Client: The binder covers a surface of helices and loops, mixing hydrophobic and charged side chains, on the nitrate reductase delta subunit from Carboxydocella.

The target is: MNSEIWFELADALKEPEDWNYRDDYLEAFVHPKTRIIPVESLFRPWSEGEKTELPFARQKGYLLSDRALHMRELLNQYGLEIPPEMQETPDHLIIELEFLGFLLANGKGEEAKAFVGEHLDWVPELVENARGKLPADNRYLKVLQEIEAKIKEYFA

The starting 89-residue minibinder is: MIIFDDYEGSWLRLLSIEEVADRLEELKEQIQEIKDSRDFRIIRRFLIGLRFMINLVDNMEDVDEELKEKVYEKLEEYYDYLEKLLKSQ

Folding the sequences together gives this model.
Amino acid sequence: MNSEIWFELADALKEPEDWNYRDDYLEAFVHPKTRIIPVESLFRPWSEGEKTELPFARQKGYLLSDRALHMRELLNQYGLEIPPEMQETPDHLIIELEFLGFLLANGKGEEAKAFVGEHLDWVPELVENARGKLPADNRYLKVLQEIEAKIKEYFA
Amino acid sequence: MIIFDDYEGSWLRLLSIEEVADRLEELKEQIQEIKDSRDFRIIRRFLIGLRFMINLVDNMEDVDEELKEKVYEKLEEYYDYLEKLLKSQ
Repeated sequence: MNSEIWFELADALKEPEDWNYRDDYLEAFVHPKTRIIPVESLFRPWSEGEKTELPFARQKGYLLSDRALHMRELLNQYGLEIPPEMQETPDHLIIELEFLGFLLANGKGEEAKAFVGEHLDWVPELVENARGKLPADNRYLKVLQEIEAKIKEYFA
Repeated sequence: MIIFDDYEGSWLRLLSIEEVADRLEELKEQIQEIKDSRDFRIIRRFLIGLRFMINLVDNMEDVDEELKEKVYEKLEEYYDYLEKLLKSQ
């Protein structure tokens, strides 16, 4: 299975070098009214199975759900690190797509399939959220739609 | 097997030998959590990751060889422990 497409899709979500796409980037990820936040934890329950038994009100932060903690464990198990500025969002879509590409590049097809089901199942909800906030011709909405389509094509 | 060597522009990168050494305690904690789970699918997936990391460390060059040997031995210890758990069912 081609691993390069997942790194290419992840790269397409990063800040653009081409200034013609800068306004689309700001609209998609920066402007308060239109931005989407492509982090898995925000689209999944924080830890609903344990809320009734927690002895204290300390939450692990809005960005560190069980999904994020599991991503950090996976990265650790494979000897991988993320940028210092991303340490609170190991479940960012860019990181998850790069990890999927990493698994495929190293012949871990069964692990990649499990990973998609466990950590990329939120992508359709992200796309729906983005469609509600971004104009249809926004470059980054199109990239998100392509990511959803490729996941279905390769892992349905 | 193709080992990931930091794709240009990737946010992910491989740990150095010193960074793997610093993570050994965290790995031990993960092992304790999954051993109590009795979910052998989770144990099996952890073993696959550990085998990858053992191979990564074994192939490191131009590193502190004493540290490399210590880390390699600890990772093998973790692997053997979990493999025994998987086989004991």

Consultant: Every structure here, like every gain, loss or tie, is a computational estimate rather than a measurement. Each candidate is built on and compared with the reference, the best design so far.

Client: The L56Y candidate and the starting design bind about equally. True or false?

Consultant: False; it is predicted to bind better, and L56Y is kept. Neither side chain at this helix 2 position touches the target steadily. Elsewhere, binder L12 gains contact with target L75, and binder L14 with target F102, so the benefit may be indirect.

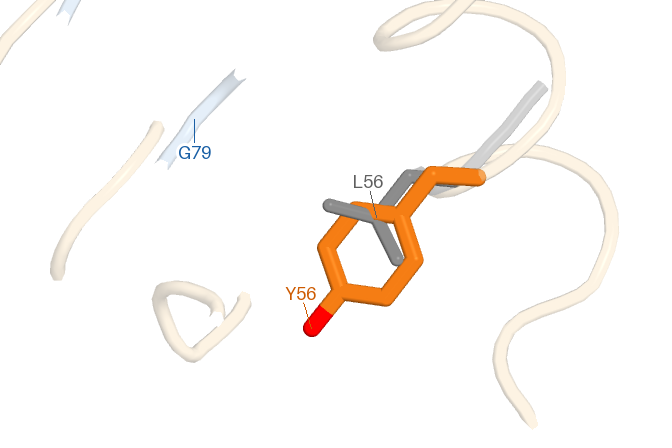
L56Y near target G79, with the old side chain gray, the new one orange and the target blue. Here and below, any dashes link polar atoms that lie close in one sampled model; only those that persist from model to model count as bonds in the text.

Client: Do F4R and L14F together make a better or a worse binder?

Consultant: A far worse one, by prediction. In the reference, loop residues F4 and L14 both rest on target L80 and F102, with F4 also reaching target F7. The candidate cannot be placed reliably. A charge on this hydrophobic patch could be responsible, as could the bulkier ring.

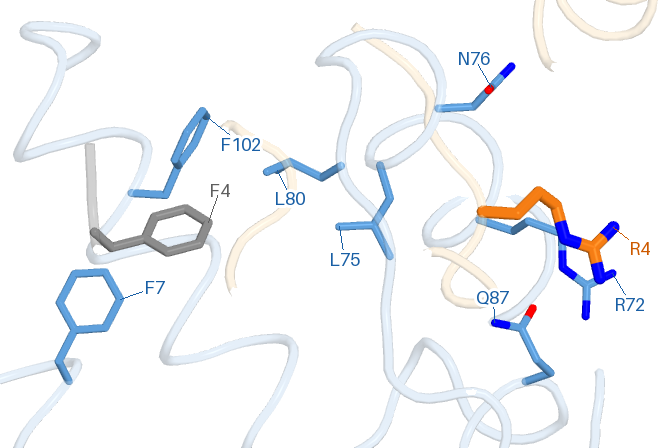
F4R overlaid on the reference pose, near target F7, L80 and F102.

Client: Explain what L14Q with F52Y does to binding.

Consultant: The pair enhances predicted binding and joins the reference. Binder Q14 keeps target L80, gives up F102, and hydrogen-bonds to the backbone of Y78, which a leucine side chain cannot do. The pose shifts: binder residue 52, in helix 2, moves from target Y78, F102 and N106 to E73, N76 and Q77, a polar patch that may suit tyrosine. Binder I2 now covers target F102, N106 and K108. Neither substitution can take sole credit.

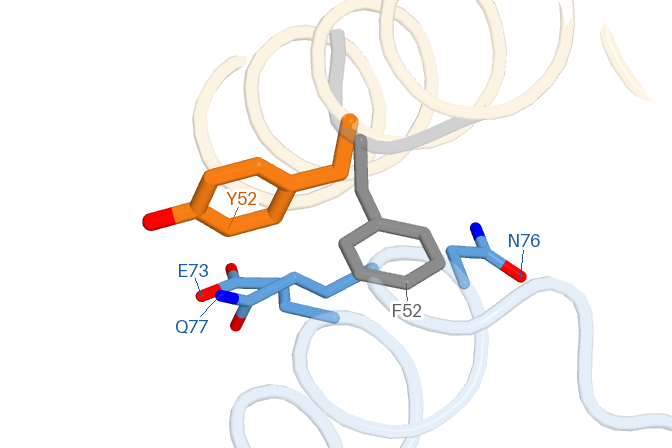
F52Y beside target E73, N76 and Q77, with the old binder overlaid on the new pose.

Client: Is the candidate with W11G and R13K worse at binding than the reference?

Consultant: Yes, it is predicted to be far worse, with no dependable pose. In the binder's loop, W11 nestles against target K14, P83, M86, H92, I94 and I95, while R13 holds target E81 by a backbone hydrogen bond and a salt bridge. Lysine keeps the charge, whereas glycine removes the whole ring system, making W11G the likelier cause.

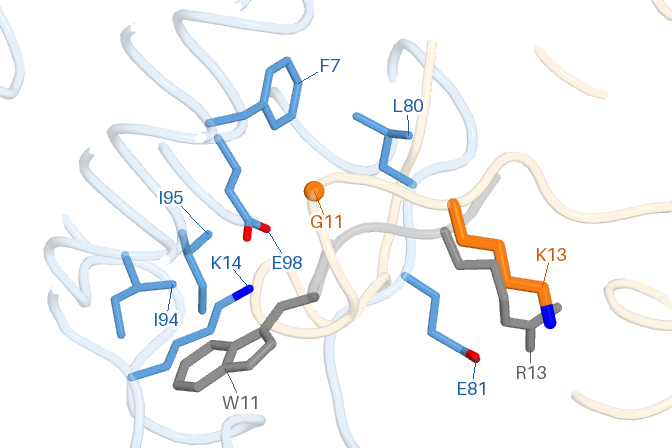
W11G and R13K overlaid on the reference pose, near target K14, E81, I94 and I95.

Client: Are W11F and R41K likely to make the binder stickier?

Consultant: No, it is expected to be much less sticky. Binder F11 keeps most of tryptophan's contacts but loses target H92. In helix 2, binder K41 keeps the salt bridge to target D66 but loses arginine's hydrogen bond to the L64 backbone. Either substitution could account for the drop.

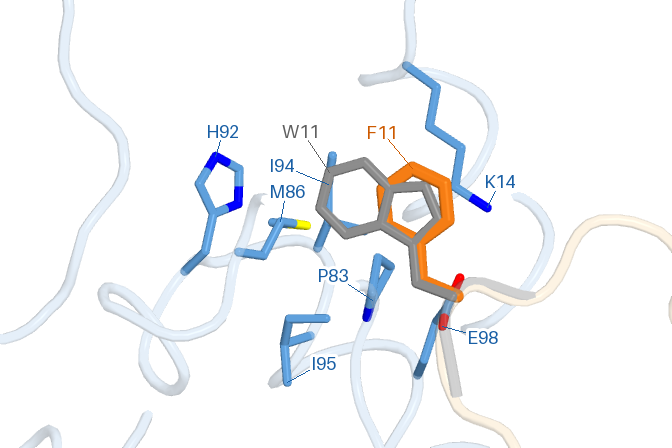
W11F among target K14, P83, M86, H92, I94 and I95.

Client: L12F leaves binding about equal to the reference. True or false?

Consultant: False; modelled binding is far worse. The binder's loop residue L12 lies against target E98 and F99, with its backbone hydrogen-bonded to E98. Phenylalanine yields no trustworthy pose, suggesting that this site cannot fit a larger, rigid ring.

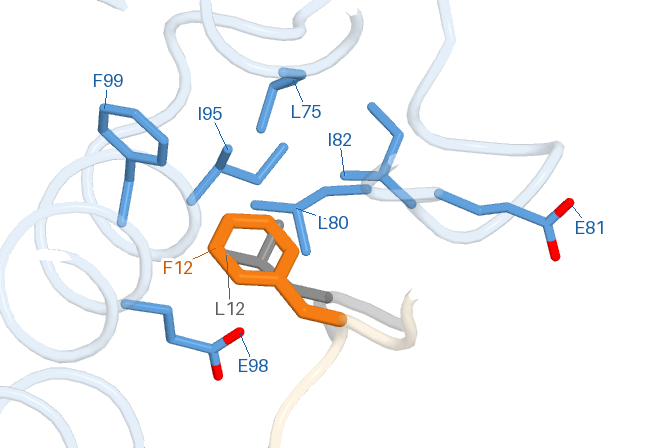
L12F among target L75, L80, E98 and F99.

Client: Does W11Y make a better or a worse binder?

Consultant: Neither; the prediction is comparable, and the reference keeps W11. Tyrosine retains the backbone hydrogen bond to target E98 and all the packing except H92, while binder Y7, S10 and L12 gain contacts. Losing H92 alone therefore seems unlikely to explain the result for W11F with R41K.

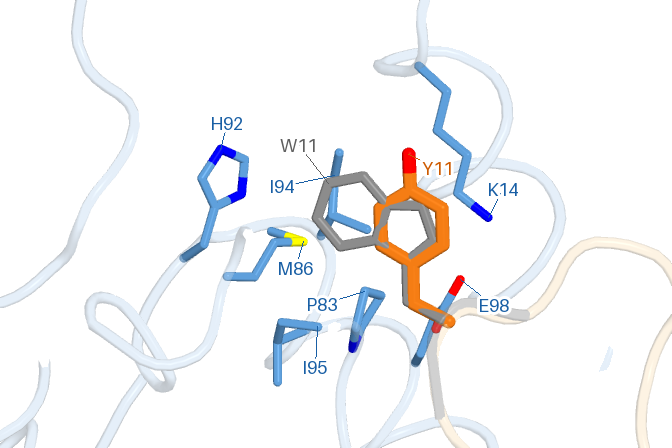
W11Y among target K14, P83, M86, H92, I94 and I95.

Client: Explain the effect of I2L with L50F.

Consultant: They sharply impair predicted binding. Binder I2, in the loop, covers target F102, N106 and K108, whereas leucine only grazes N106, so side-chain branching may matter. In helix 2, binder residue 50 loses its faint contact with target N76. Binder R45 also loses target H70, and binder G49 its hydrogen bond to target N76. The two substitutions' effects cannot be separated.

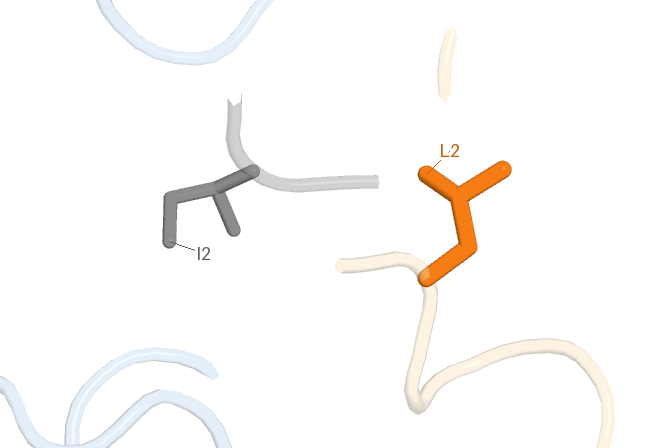
I2L with the old binder overlaid on the new pose and no target residue close enough to draw.

Client: Is the L50Y candidate worse than the reference?

Consultant: Yes, its computed binding is far worse. Binder L50 only brushes target N76, and tyrosine makes no lasting contact, so the contacts do not explain the drop. It does suggest that L50F may have contributed to the previous result.

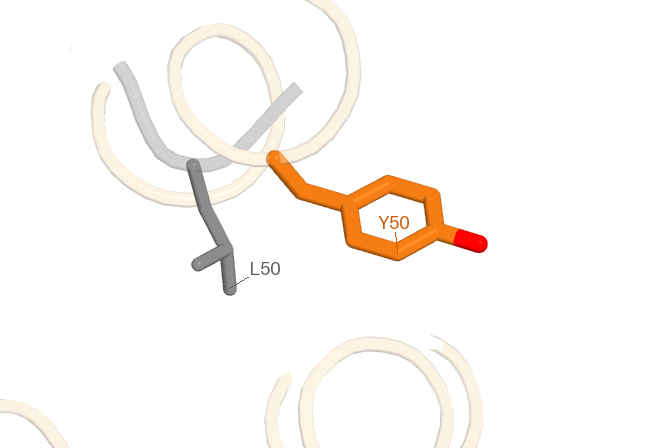
L50Y with the old binder overlaid on the new pose and no target residue close enough to draw.

Client: Should R13W with I42M make the binder stickier?

Consultant: No, the prediction is much less sticky, with an uncertain pose. Tryptophan cannot replace the salt bridge from binder R13 to target E81. Binder I42, in helix 2, hardly reaches target L69, so the lost charge is the more obvious suspect, though unproven.

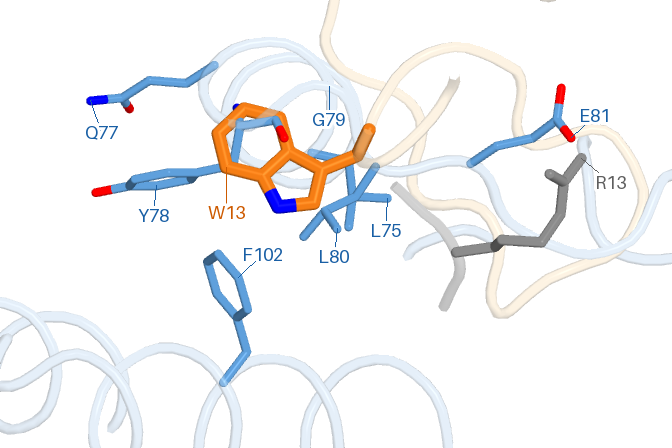
R13W overlaid on the reference pose, near target G79, L80 and E81.

Client: The candidate with Y7R and M53Y binds about as well as the reference. True or false?

Consultant: False; predicted binding improves, and both substitutions carry forward. In the loop, binder R7 still leans on target F7 and adds a salt bridge to E4, as arginine offers both a long stem and a charged tip. Binder Y53, in helix 2, meets target N76 as methionine does, and binder L12 gains target L75 and L80. The salt bridge is a plausible contributor, but its effect is not isolated.

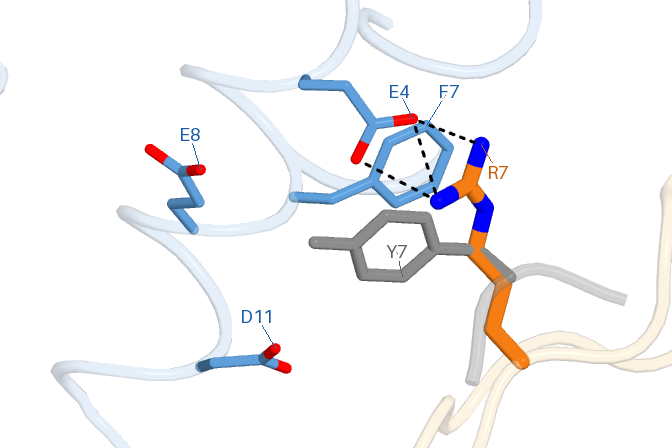
Y7R near target E4, F7, E8 and D11.

Client: Is the binder better or worse with R23F and R41M?

Consultant: Far worse in the prediction, with no reliable placement. Binder R23, in helix 1, pairs with target E81. Binder R41 pairs with target D66, rests on W46 and hydrogen-bonds to the L64 backbone. The hydrophobic replacements can form neither salt bridge, which probably matters on this acidic surface.

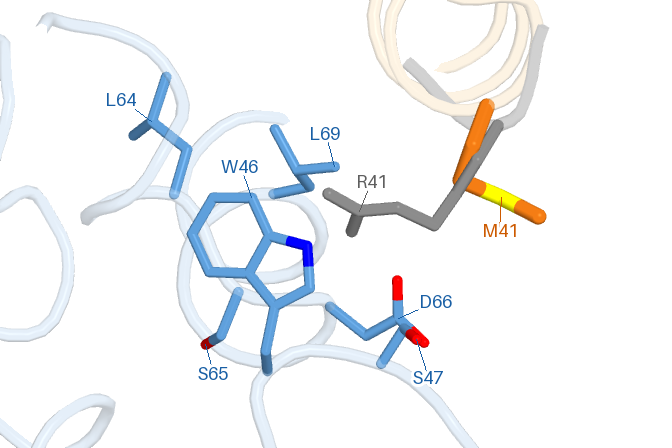
R41M overlaid on the reference pose, near target W46, L64 and D66.

Client: Explain what R23Q does.

Consultant: It leaves predicted binding about unchanged and is not adopted. A hydrogen bond to target E81 replaces the salt bridge, while binder I42 gains target L64 and binder R45 pairs with target D66. A charge at position 23 appears dispensable.

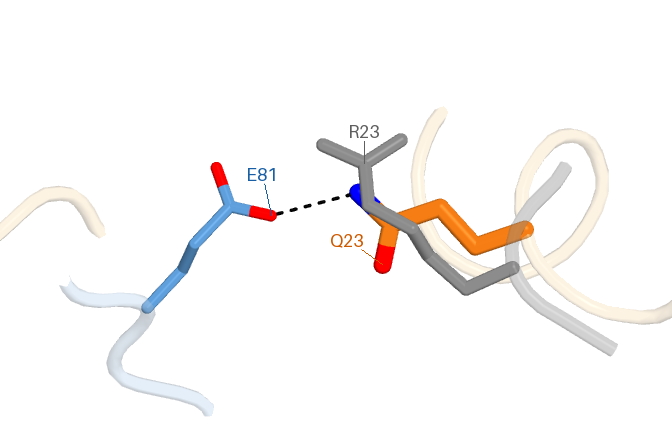
R23Q beside target E81.

Client: Does the Y53N candidate bind worse than the reference?

Consultant: Yes, far worse by prediction, and its pose is unresolved. Tyrosine and methionine at this binder position both lie against target N76. Asparagine may be too short or too polar to supply that packing.

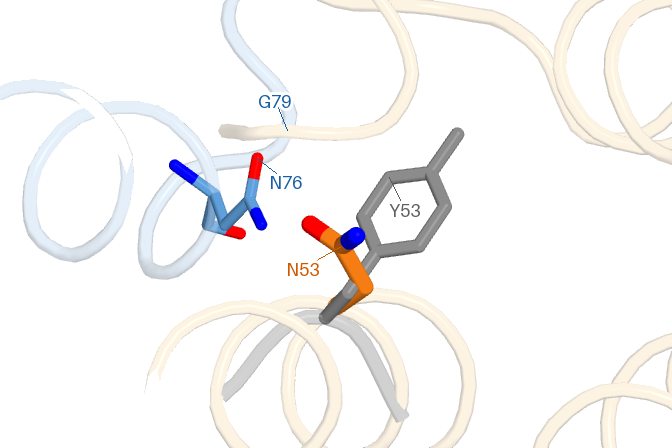
Y53N overlaid on the reference pose, near target N76 and G79.

Client: Are R45Y and Y52F likely to tighten binding?

Consultant: No, it is expected to weaken greatly, and no convincing pose emerges. In helix 2, binder R45 touches target L69 and forms a salt bridge with E73, which tyrosine cannot do. Binder Y52 also loses its hydroxyl beside target E73, N76 and Q77. Both substitutions may suit this polar stretch poorly.

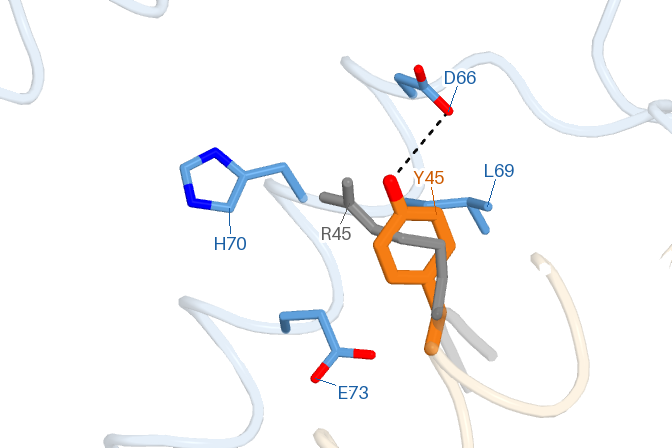
R45Y near target D66, L69, H70 and E73.

Client: The R41V candidate and the reference bind about equally. True or false?

Consultant: False; computed binding is far worse, with no settled pose. Valine is short and uncharged, so it presumably forfeits arginine's hold on target W46, L64 and D66, and it also favors helices less. Here a change at binder position 41 alone is enough for a large loss.

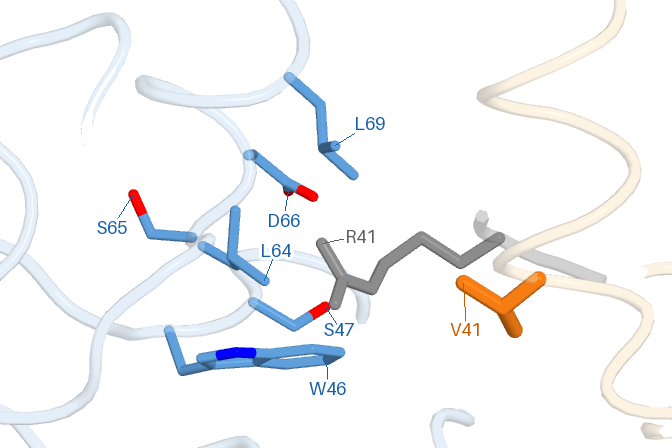
R41V near target W46, L64 and D66.

Client: Do S10P and Y53L give a better or a worse binder?

Consultant: A far worse one is predicted, without a credible pose. In the loop, binder S10 hydrogen-bonds to target E98; proline lacks the hydroxyl and constrains the backbone. Leucine may also cover target N76 less well than binder Y53 does. Either could be responsible.

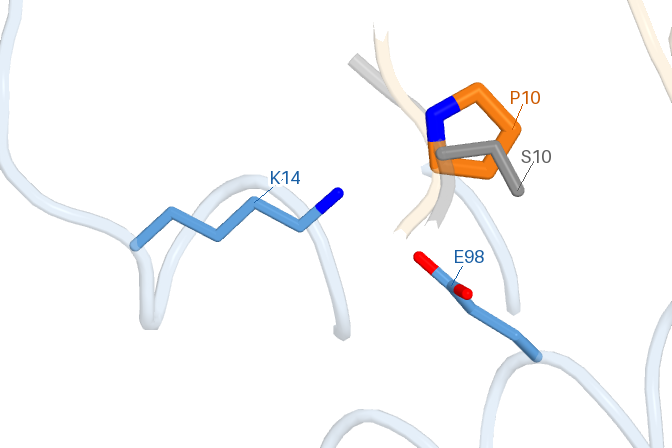
S10P near target K14 and E98.

Client: Explain how Q14N with Y52V affects binding.

Consultant: The pair severely impairs modelled binding and leaves the pose in doubt. Asparagine is one carbon shorter than binder Q14 and may miss the target's Y78 backbone. Valine probably cannot span target E73, N76 and Q77 as binder Y52 does. Lost reach is plausible at either site.

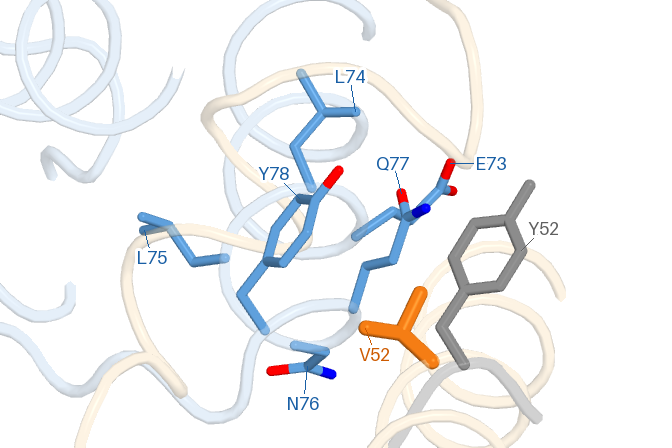
Y52V overlaid on the reference pose, near target E73, N76 and Q77.

Client: Which design is best overall?

Consultant: The one carrying Y7R, L14Q, F52Y, M53Y and L56Y. It is predicted to bind far better than the start, with a confidently modelled interface in which binder Y56 now rests on target Y78 and G79.

Its sequence is: MIIFDDREGSWLRQLSIEEVADRLEELKEQIQEIKDSRDFRIIRRFLIGLRYYINYVDNMEDVDEELKEKVYEKLEEYYDYLEKLLKSQ

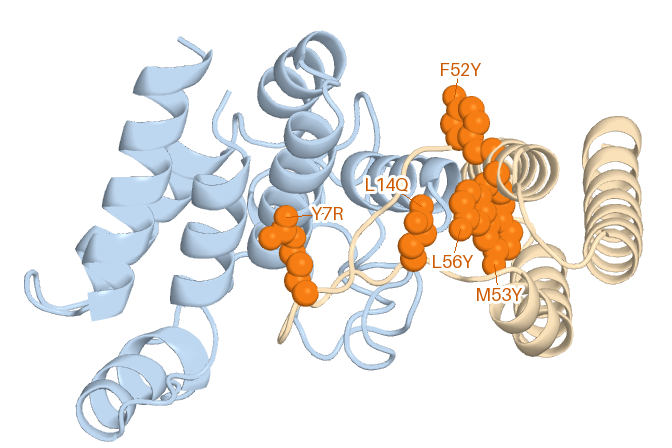
The final complex, with the target pale blue, the binder pale orange and side chains that differ from the start as orange spheres.

Client: What does this target want from a binder?

Consultant: The predictions favor a loop with closely fitting hydrophobic side chains: binder I2 and F4 over target F102, leucine at 12, and tryptophan or tyrosine at 11. Polar links accompany them, from binder R7, S10, R13 and Q14 to target E4, E98, E81 and the Y78 backbone, respectively.

In helix 2, they favor arginines at 41 and 45 facing target D66 and E73, and tyrosines at 52, 53 and 56 along the target's stretch from E73 to G79. Binder position 23 accepts arginine or glutamine.

They most clearly disfavor phenylalanine at 12, valine at 41, tyrosine at 50 and asparagine at 53. The warnings against leucine at 2, a charge at 4, proline at 10, glycine at 11, lost charge at 13 or 45, and shorter side chains at 14 or 52 are less certain, because they come from paired substitutions.